The target is an AsnC family transcriptional regulator from Bacteroidota: MKLDLTDLRILNALQQNGKLTMKELAASMGLSITPVYERIKYLEKQKYIKKYVALVDRKKIGKEILAFASVTLTSHQRPMIEQFEKEVLPLKEVMECYHMAGVMDYLLKVCVDDMDAYQKFVVNKLAVMENIAQVHSWFILDDIKTDTAVPIHIPD

The starting design is a 73-residue minibinder: GREVITVAGVDITPEQLDAFFAEAKRVRRRYLRENNGRVHVEYTYTRTRDPASGRPRHEWKVVVEPDPDAPPR

Co-folded model of the target and the binder:
Amino acid sequence: MKLDLTDLRILNALQQNGKLTMKELAASMGLSITPVYERIKYLEKQKYIKKYVALVDRKKIGKEILAFASVTLTSHQRPMIEQFEKEVLPLKEVMECYHMAGVMDYLLKVCVDDMDAYQKFVVNKLAVMENIAQVHSWFILDDIKTDTAVPIHIPD
Amino acid sequence: GREVITVAGVDITPEQLDAFFAEAKRVRRRYLRENNGRVHVEYTYTRTRDPASGRPRHEWKVVVEPDPDAPPR
Repeated sequence: MKLDLTDLRILNALQQNGKLTMKELAASMGLSITPVYERIKYLEKQKYIKKYVALVDRKKIGKEILAFASVTLTSHQRPMIEQFEKEVLPLKEVMECYHMAGVMDYLLKVCVDDMDAYQKFVVNKLAVMENIAQVHSWFILDDIKTDTAVPIHIPD
Repeated sequence: GREVITVAGVDITPEQLDAFFAEAKRVRRRYLRENNGRVHVEYTYTRTRDPASGRPRHEWKVVVEPDPDAPPR
């Protein structure tokens, strides 16, 4: 079932500020509270809204290193791919894992306290995997833009 | 100038790996000091098959170089 313009506007607003009240949302859209509430419950039930989370400033809590690790596997056969994915999923240091097209097989986003922690992560958690041929690390110097919002086109 | 630090082999001991990371840390600190914090660092681990033994061969490499376009660290 397709979303209408009001649904899309609710999604956009909540992606920018998840603490908006029903009153604030309704006022911004020129609607009463009841239809906004019912739309939000529908969006949540149908998983258009997956969850609500706070975004944390990693440096203020001592997570100084953010890195991308490109991973190349020894084989692209299905059991090797499935094994790598099973082994990566529980790694707390890994915020994101993407199966890539091109010269690398996976791109991981890794967040740790410092360079010593990063080195230990690669040694103890990645390089021990038998199916890894290469890990190449790129360190993020500055977070220029880290927008979590999905771009939503609202037609004129 | 670019500097490369490498440790490689079939049987890399924990002491060799510790020495590698310690040297990489010293080199990175020196480059940061000499280049006003404007440095590029790359870490690479590679696993290949050793042709003599058939066992896994491990290579750890760090590249450190000046990066005048980087923000200071």

The site on the target combines a helical stretch from Met115 to Val123, a loop around Ala127 to Ile132, and a strand from Ala133 to Phe139, with Leu141 and Asp142 just beyond. The binder pairs its second strand with that target strand, while its first helix and third strand meet the target helix. Below, residues numbered up to 73 are the binder's, and those from 115 upward are the target's.

All structures and binding effects described here are computed, and none has been measured. Each step makes substitutions in the running best, which is initially the starting design.

What happens with F21Y and A70S? Binder Phe21, in the first helix, rests against target Gln119 and Val123, while Ala70, in a loop, only grazes Leu141.

Result: The pair is predicted to be tolerated, with no clear gain, and is not kept. Tyr21 retains the same partners and Ser70 makes no lasting contact, suggesting that the ring at 21 can carry a hydroxyl without disturbing its fit.

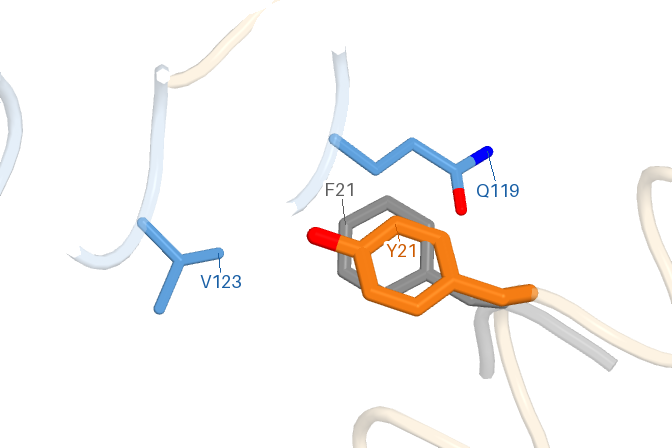
F21Y is shown with the old side chain in gray, the new one in orange, and target Gln119 and Val123 in blue. Throughout, dashed lines are the polar contacts of just the one model drawn; the text follows the consensus of the predictions, so the two can differ.

How does the design respond to L17M and F21I? Both sit in the binder's first helix, where Leu17 touches target Val123 and Phe21 touches Gln119 and Val123.

Result: The modelled interaction gets weaker, and the starting design stays. The variant cannot be placed reliably on the target. Reshaping the hydrophobic cover over Val123 may be the cause, though neither substitution is tested alone.

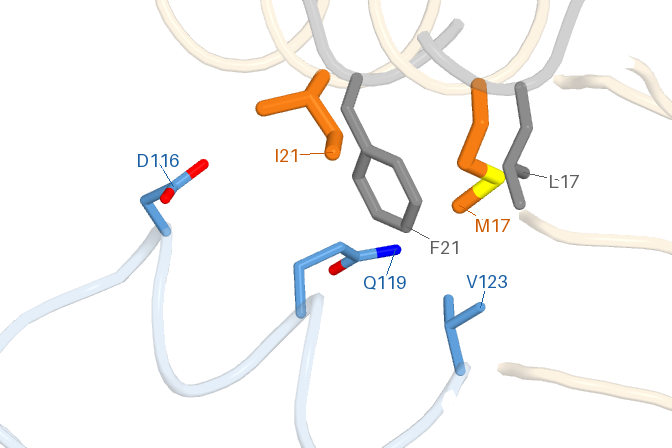
F21I and L17M are shown with target Asp116, Gln119 and Val123.

What do Y45S and A70G do? Binder Tyr45, in the second strand, lies against target Ala127 and Val135 and shares a backbone hydrogen bond with Val135. Ala70 just brushes Leu141.

Result: The pair is predicted to be severely damaging and is dropped. No dependable bound arrangement emerges. Serine plausibly leaves the ring's hydrophobic patch uncovered, although glycine may also contribute.

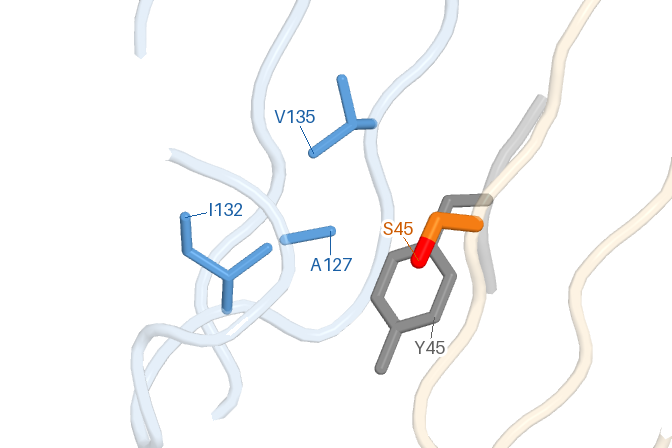
Y45S is shown beside target Ala127, Ile132 and Val135.

What follows from L17E and R47A? Binder Leu17 touches target Val123. Arg47, in the second strand, hydrogen-bonds to the backbone of target Met129 and Glu130, leans on Glu130 and Ala133, and pairs its backbone with Ala133.

Result: These substitutions are expected to reduce affinity sharply and are set aside. The binder's placement is uncertain, but a charge beside Val123 and the loss of arginine's bonds to the loop could both be costly.

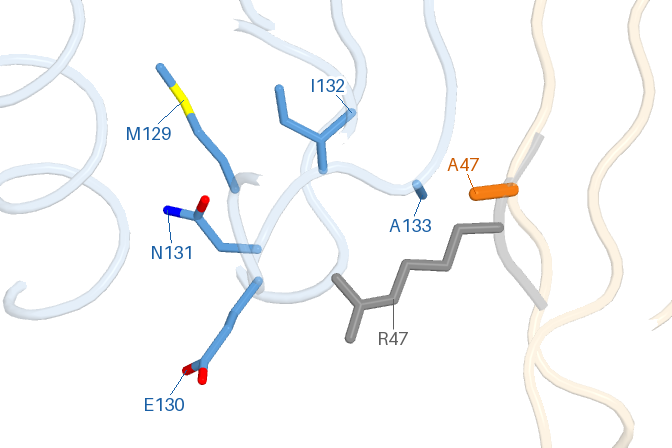
R47A is shown with the target stretch from Met129 to Ala133.

How do Y45N and R73K fare? Binder Tyr45 covers target Ala127 and Val135, and Arg73, at the end of the chain, touches Leu141.

Result: The pair is predicted to be damaging, so the running best is unchanged. There is no trustworthy model of the new contacts. Small, polar asparagine is probably a poor match for the hydrophobic patch, but its effect is not separated from lysine's.

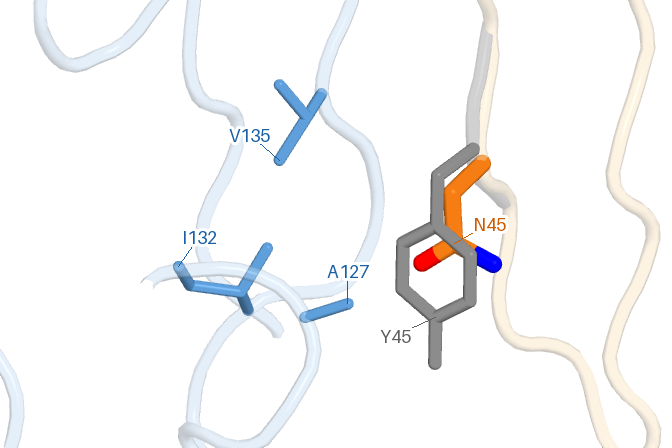
Y45N is shown near target Ala127, Ile132 and Val135.

What is the effect of R28A and E42Q? Binder Arg28, in the first helix, scarcely reaches target Met115. Glu42, in the second strand, hydrogen-bonds to His136 and rests on Trp138.

Result: The modelled interaction stays about as strong, and neither substitution is kept. Ala28 has no stable partner, and Gln42 keeps Trp138 but loses the His136 bond. Binder Thr44 and Thr46 gain hydrogen bonds to His136 and Gln134, respectively, which may compensate, while Arg47 stops leaning on Ala133.

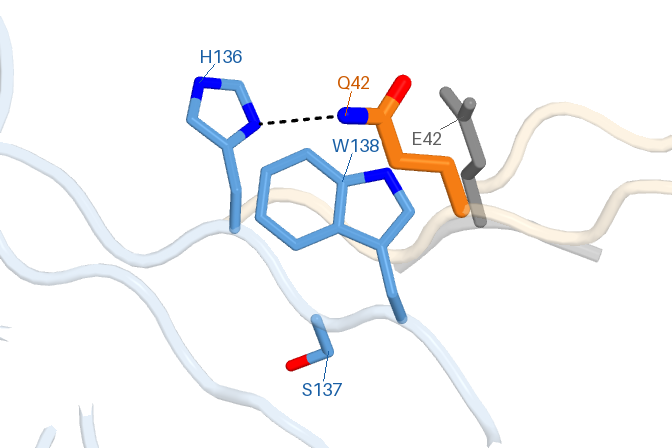
E42Q is shown with target His136, Ser137 and Trp138.

What comes of L17A and R47E? Binder Leu17 meets target Val123, and Arg47 bonds to the loop backbone at Met129 and Glu130.

Result: The modelled interaction gets much weaker, and the pair is dropped. No convincing complex is obtained. Glutamate's side chain cannot donate hydrogen bonds to backbone carbonyls as arginine's can, and alanine offers Val123 less surface, so either could contribute.

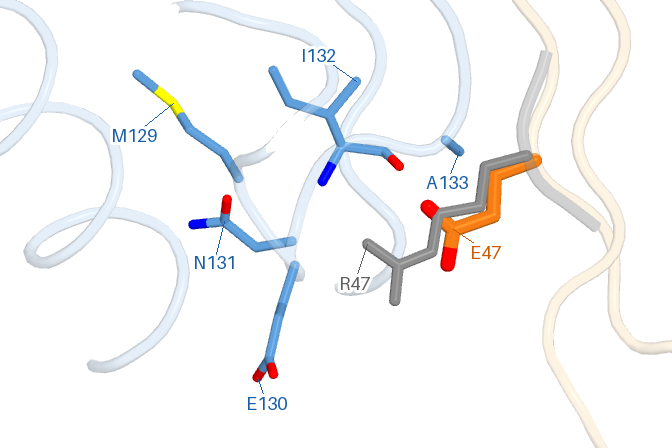
R47E, laid onto the earlier design's pose, is shown with target Met129 through Ala133.

What about the neighbouring substitutions T46L and R47H? In the binder's second strand, Thr46 only skims target Ala133 and Gln134, while Arg47 reaches Met129, Glu130 and Ala133.

Result: The pair is expected to reduce affinity and is not retained. Its bound position remains unclear. Histidine may be too short to reproduce arginine's loop bonds, though a cost from leucine cannot be excluded.

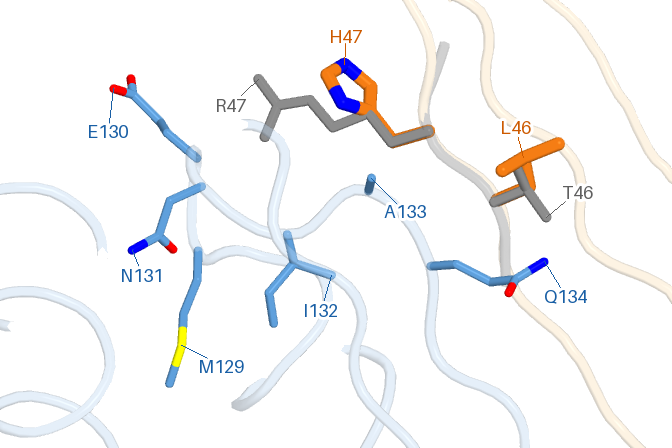
R47H and T46L, laid onto the earlier design's pose, are shown with target Met129 through Gln134.

How do T44Q and W60M affect the design? Binder Thr44, in the second strand, touches target Gln134. Trp60, in the third, spans Val122, Val123 and Ala127.

Result: Together they are predicted to be highly damaging, and the starting design remains. The new contacts cannot be assigned with confidence. Methionine may fail to replace tryptophan's broad hydrophobic face, and glutamine generally favors strands less than threonine does.

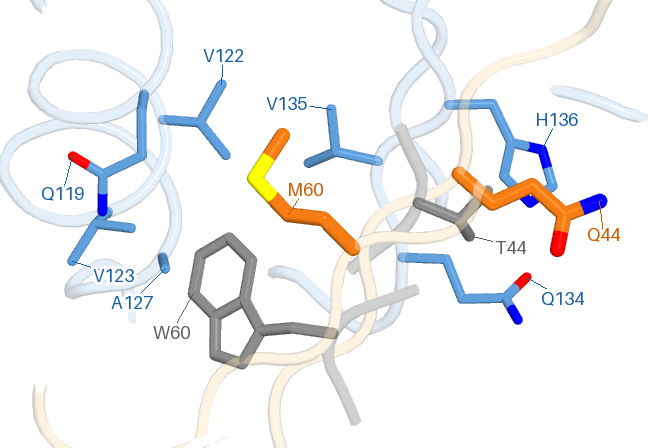
W60M and T44Q are shown with target residues including Val122, Val123, Ala127 and Gln134.

What happens with F21Q and T44I? Binder Phe21 lies against target Gln119 and Val123, and Thr44 against Gln134.

Result: The pair is predicted to be advantageous and becomes the running best. Gln21 keeps only Gln119, while Ile44 touches both Gln134 and His136. Elsewhere, binder Val41 gains contact with Phe139, Tyr43 with Val122, and Tyr45 with Ile132, while Tyr43 leaves Met115 and Arg47 no longer leans on Glu130. Isoleucine's branched, nonpolar side chain may seat the paired strands better, but neither substitution is isolated.

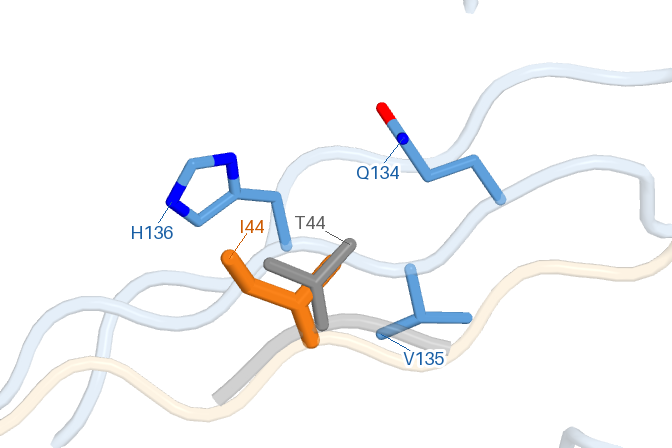
T44I is shown with target Gln134, Val135 and His136.

What do Y45N and R47L do to this running best? Binder Tyr45 now touches target Ala127, Ile132 and Val135, and Arg47 bonds to the backbone of Ala127, Met129, Glu130 and Ile132 while pairing with Ala133.

Result: The modelled interaction gets weaker, and both are discarded. The binder sits differently: Asn45 hydrogen-bonds with Ser137 and touches Phe139, while Leu47 meets Ala127 and pairs with Val135. The strand thus appears to slide by two residues, perhaps because leucine cannot bond to the loop and suits the patch that Tyr45 vacates.

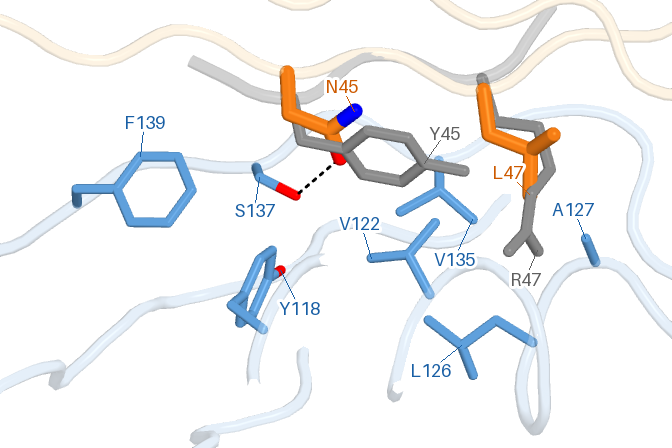
R47L and Y45N are shown near target Ala127, Val135, Ser137 and Phe139, with the old binder laid onto the new pose.

How do V41I and R47W fare? Binder Val41, in the second strand, rests on target Phe139, and Arg47 ties into the target loop and Ala133.

Result: They are expected to reduce affinity and are not carried forward. In an altered pose, Ile41 only grazes Leu141, while Trp47 covers Val122, Ala127 and Ile132 through Val135, pairing its backbone with Val135. This broad contact apparently does not make up for losing the loop bonds and the original strand alignment.

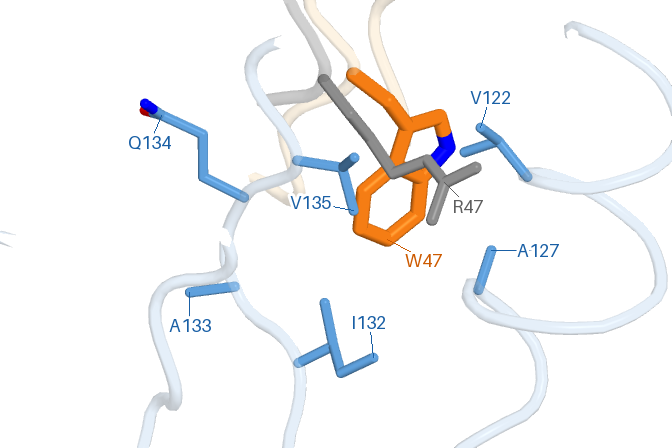
R47W is shown near target Val122, Ala127, Ile132 and Val135, with the old binder laid onto the new pose.

What does Y43I do alone? Binder Tyr43, in the second strand, sits among target Tyr118, Gln119, Val122 and Phe139, with its backbone bonded to Ser137.

Result: The substitution is predicted to be tolerated, and the running best keeps Tyr43. Ile43 preserves the backbone pairing and touches Tyr118, Gln119 and Phe139, though not Val122, and binder Leu17 loses contact with Val123. A branched hydrophobic side chain seems able to stand in for the ring here.

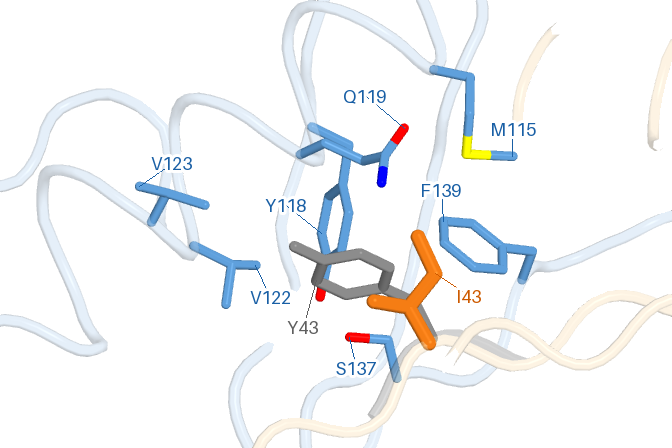
Y43I is shown with target residues including Tyr118, Gln119, Val122 and Phe139.

What follows from Y45L and R47F? Binder Tyr45 covers target Ala127, Ile132 and Val135, beside Arg47 and its bonds to the loop backbone.

Result: The pair is predicted to be damaging and is left behind. The binder shifts, so that Leu45 pairs with Ser137 and touches Tyr118 and Phe139, while Phe47 pairs with Val135 amid Val122, Leu126, Ala127 and Ile132. As with leucine and tryptophan, a hydrophobic residue at 47 may draw the strand out of alignment.

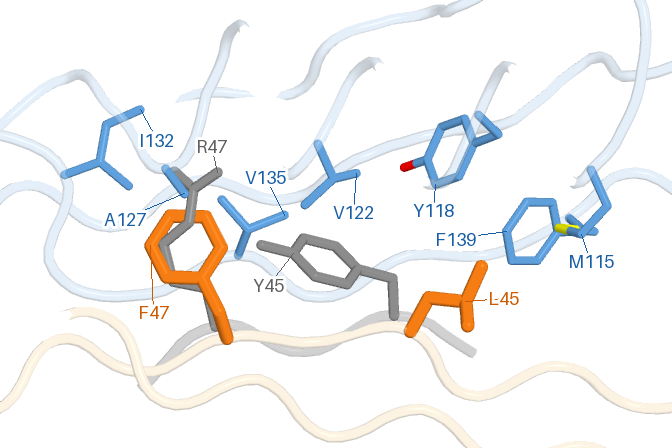
R47F and Y45L are shown near target Tyr118, Ala127, Val135 and Phe139, with the old binder laid onto the new pose.

What is the effect of Y45F alone? It removes the hydroxyl from binder Tyr45, which touches target Ala127, Ile132 and Val135.

Result: This substitution is expected to enhance affinity and joins the running best. Phe45 keeps Ala127, Val135 and the backbone pairing, but not Ile132. The contacts alone do not explain the gain; possibly this nonpolar patch prefers a ring with no hydroxyl to remove from water.

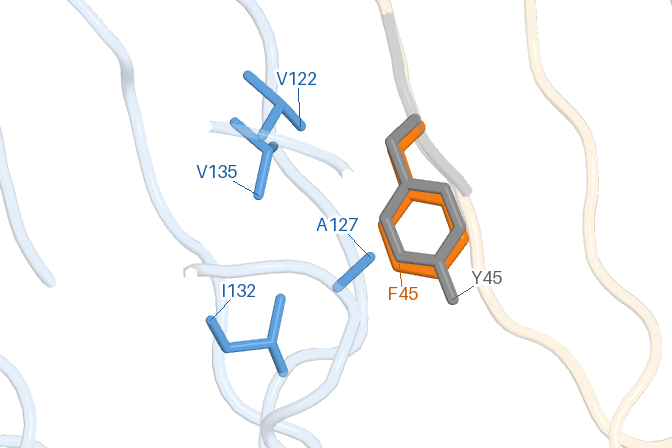
Y45F is shown with target Val122, Ala127, Ile132 and Val135.

How does the design respond to E42L and T46S? Binder Glu42 bonds to target His136 and lies on Trp138, while Thr46 now hydrogen-bonds to Gln134.

Result: The modelled interaction gets weaker, so neither is adopted. Leu42 retains only Trp138, and Ser46 still bonds to Gln134. The lost His136 bond may matter when nothing replaces it, as Thr44 does in the E42Q variant, but serine's lower preference for strands could also count.

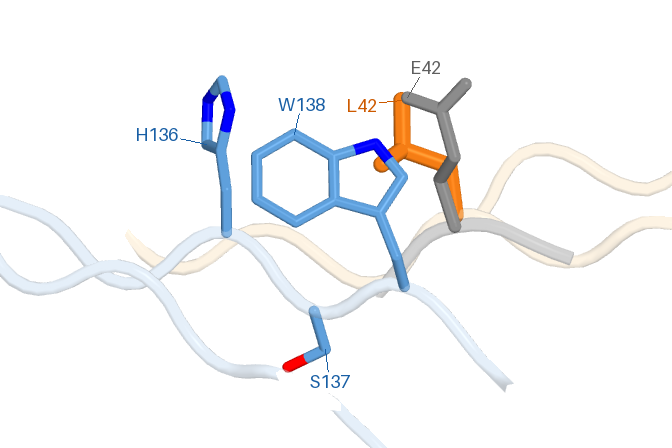
E42L is shown beside target His136, Ser137 and Trp138.

What comes of E42D? It keeps the charge of binder Glu42 but shortens the side chain that meets target His136 and Trp138.

Result: The substitution is predicted to be damaging, and Glu42 stays. Asp42 merely brushes His136 and Ser137. Binder Arg38 loses a salt bridge to Asp142 and Thr46 its bond to Gln134, although Pro71 gains contact with Leu141. Charge alone seems insufficient without the reach.

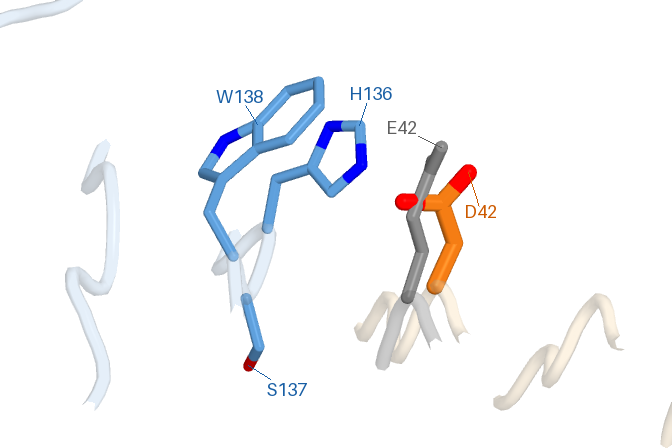
E42D is shown with target His136, Ser137 and Trp138.

What happens with Q21F and Y43I? Binder Gln21 touches target Gln119, and Tyr43 meets Tyr118, Gln119, Val122 and Phe139 while pairing with Ser137.

Result: The modelled interaction gets stronger, and both enter the running best. The restored Phe21 covers Gln119 and Val123, and Ile43 keeps Tyr118, Phe139 and the Ser137 pairing, while binder Thr46 loses its Gln134 bond. Since Y43I alone is about neutral in an earlier design, renewed contact with Val123 is a plausible reason, but the two substitutions may depend on each other.

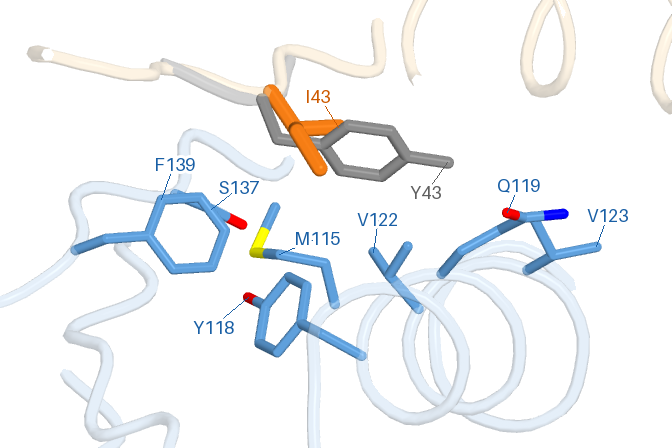
Y43I is shown with target residues including Tyr118, Gln119, Ser137 and Phe139.

The best design overall differs from the start by Y43I, T44I and Y45F, and is predicted to bind far better, with a confidently modelled interface: GREVITVAGVDITPEQLDAFFAEAKRVRRRYLRENNGRVHVEIIFTRTRDPASGRPRHEWKVVVEPDPDAPPR

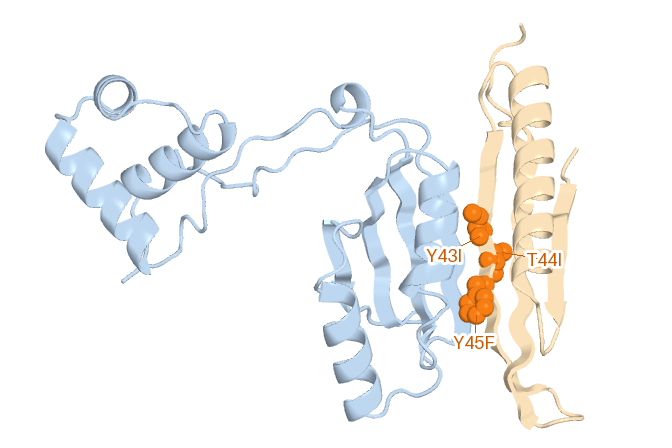
The whole final complex is shown with the target in pale blue, the binder in pale orange, and the Y43I, T44I and Y45F side chains as orange spheres.

What does this target want from a binder? The predictions favor a strand whose positions 43, 45 and 47 pair with the backbone of target Ser137, Val135 and Ala133. Along it, they favor a hydrophobic residue such as isoleucine at 43, phenylalanine at 45, and arginine at 47 to reach the loop backbone. Position 42 suits a long polar side chain beside His136 and Trp138. Around the target helix, the favored design places hydrophobic Leu17, Phe21 and Trp60 against Val123 and pairs Lys25 with Asp116. None of those four is varied alone, nor is Ile44, which covers Gln134 and His136.

The predictions argue against shortening Glu42 to aspartate. From paired substitutions, they also disfavor small polar residues at 45, thinning the hydrophobic cover over Val123, and replacing Arg47, where large hydrophobic side chains accompany a shifted strand and weaker predicted binding.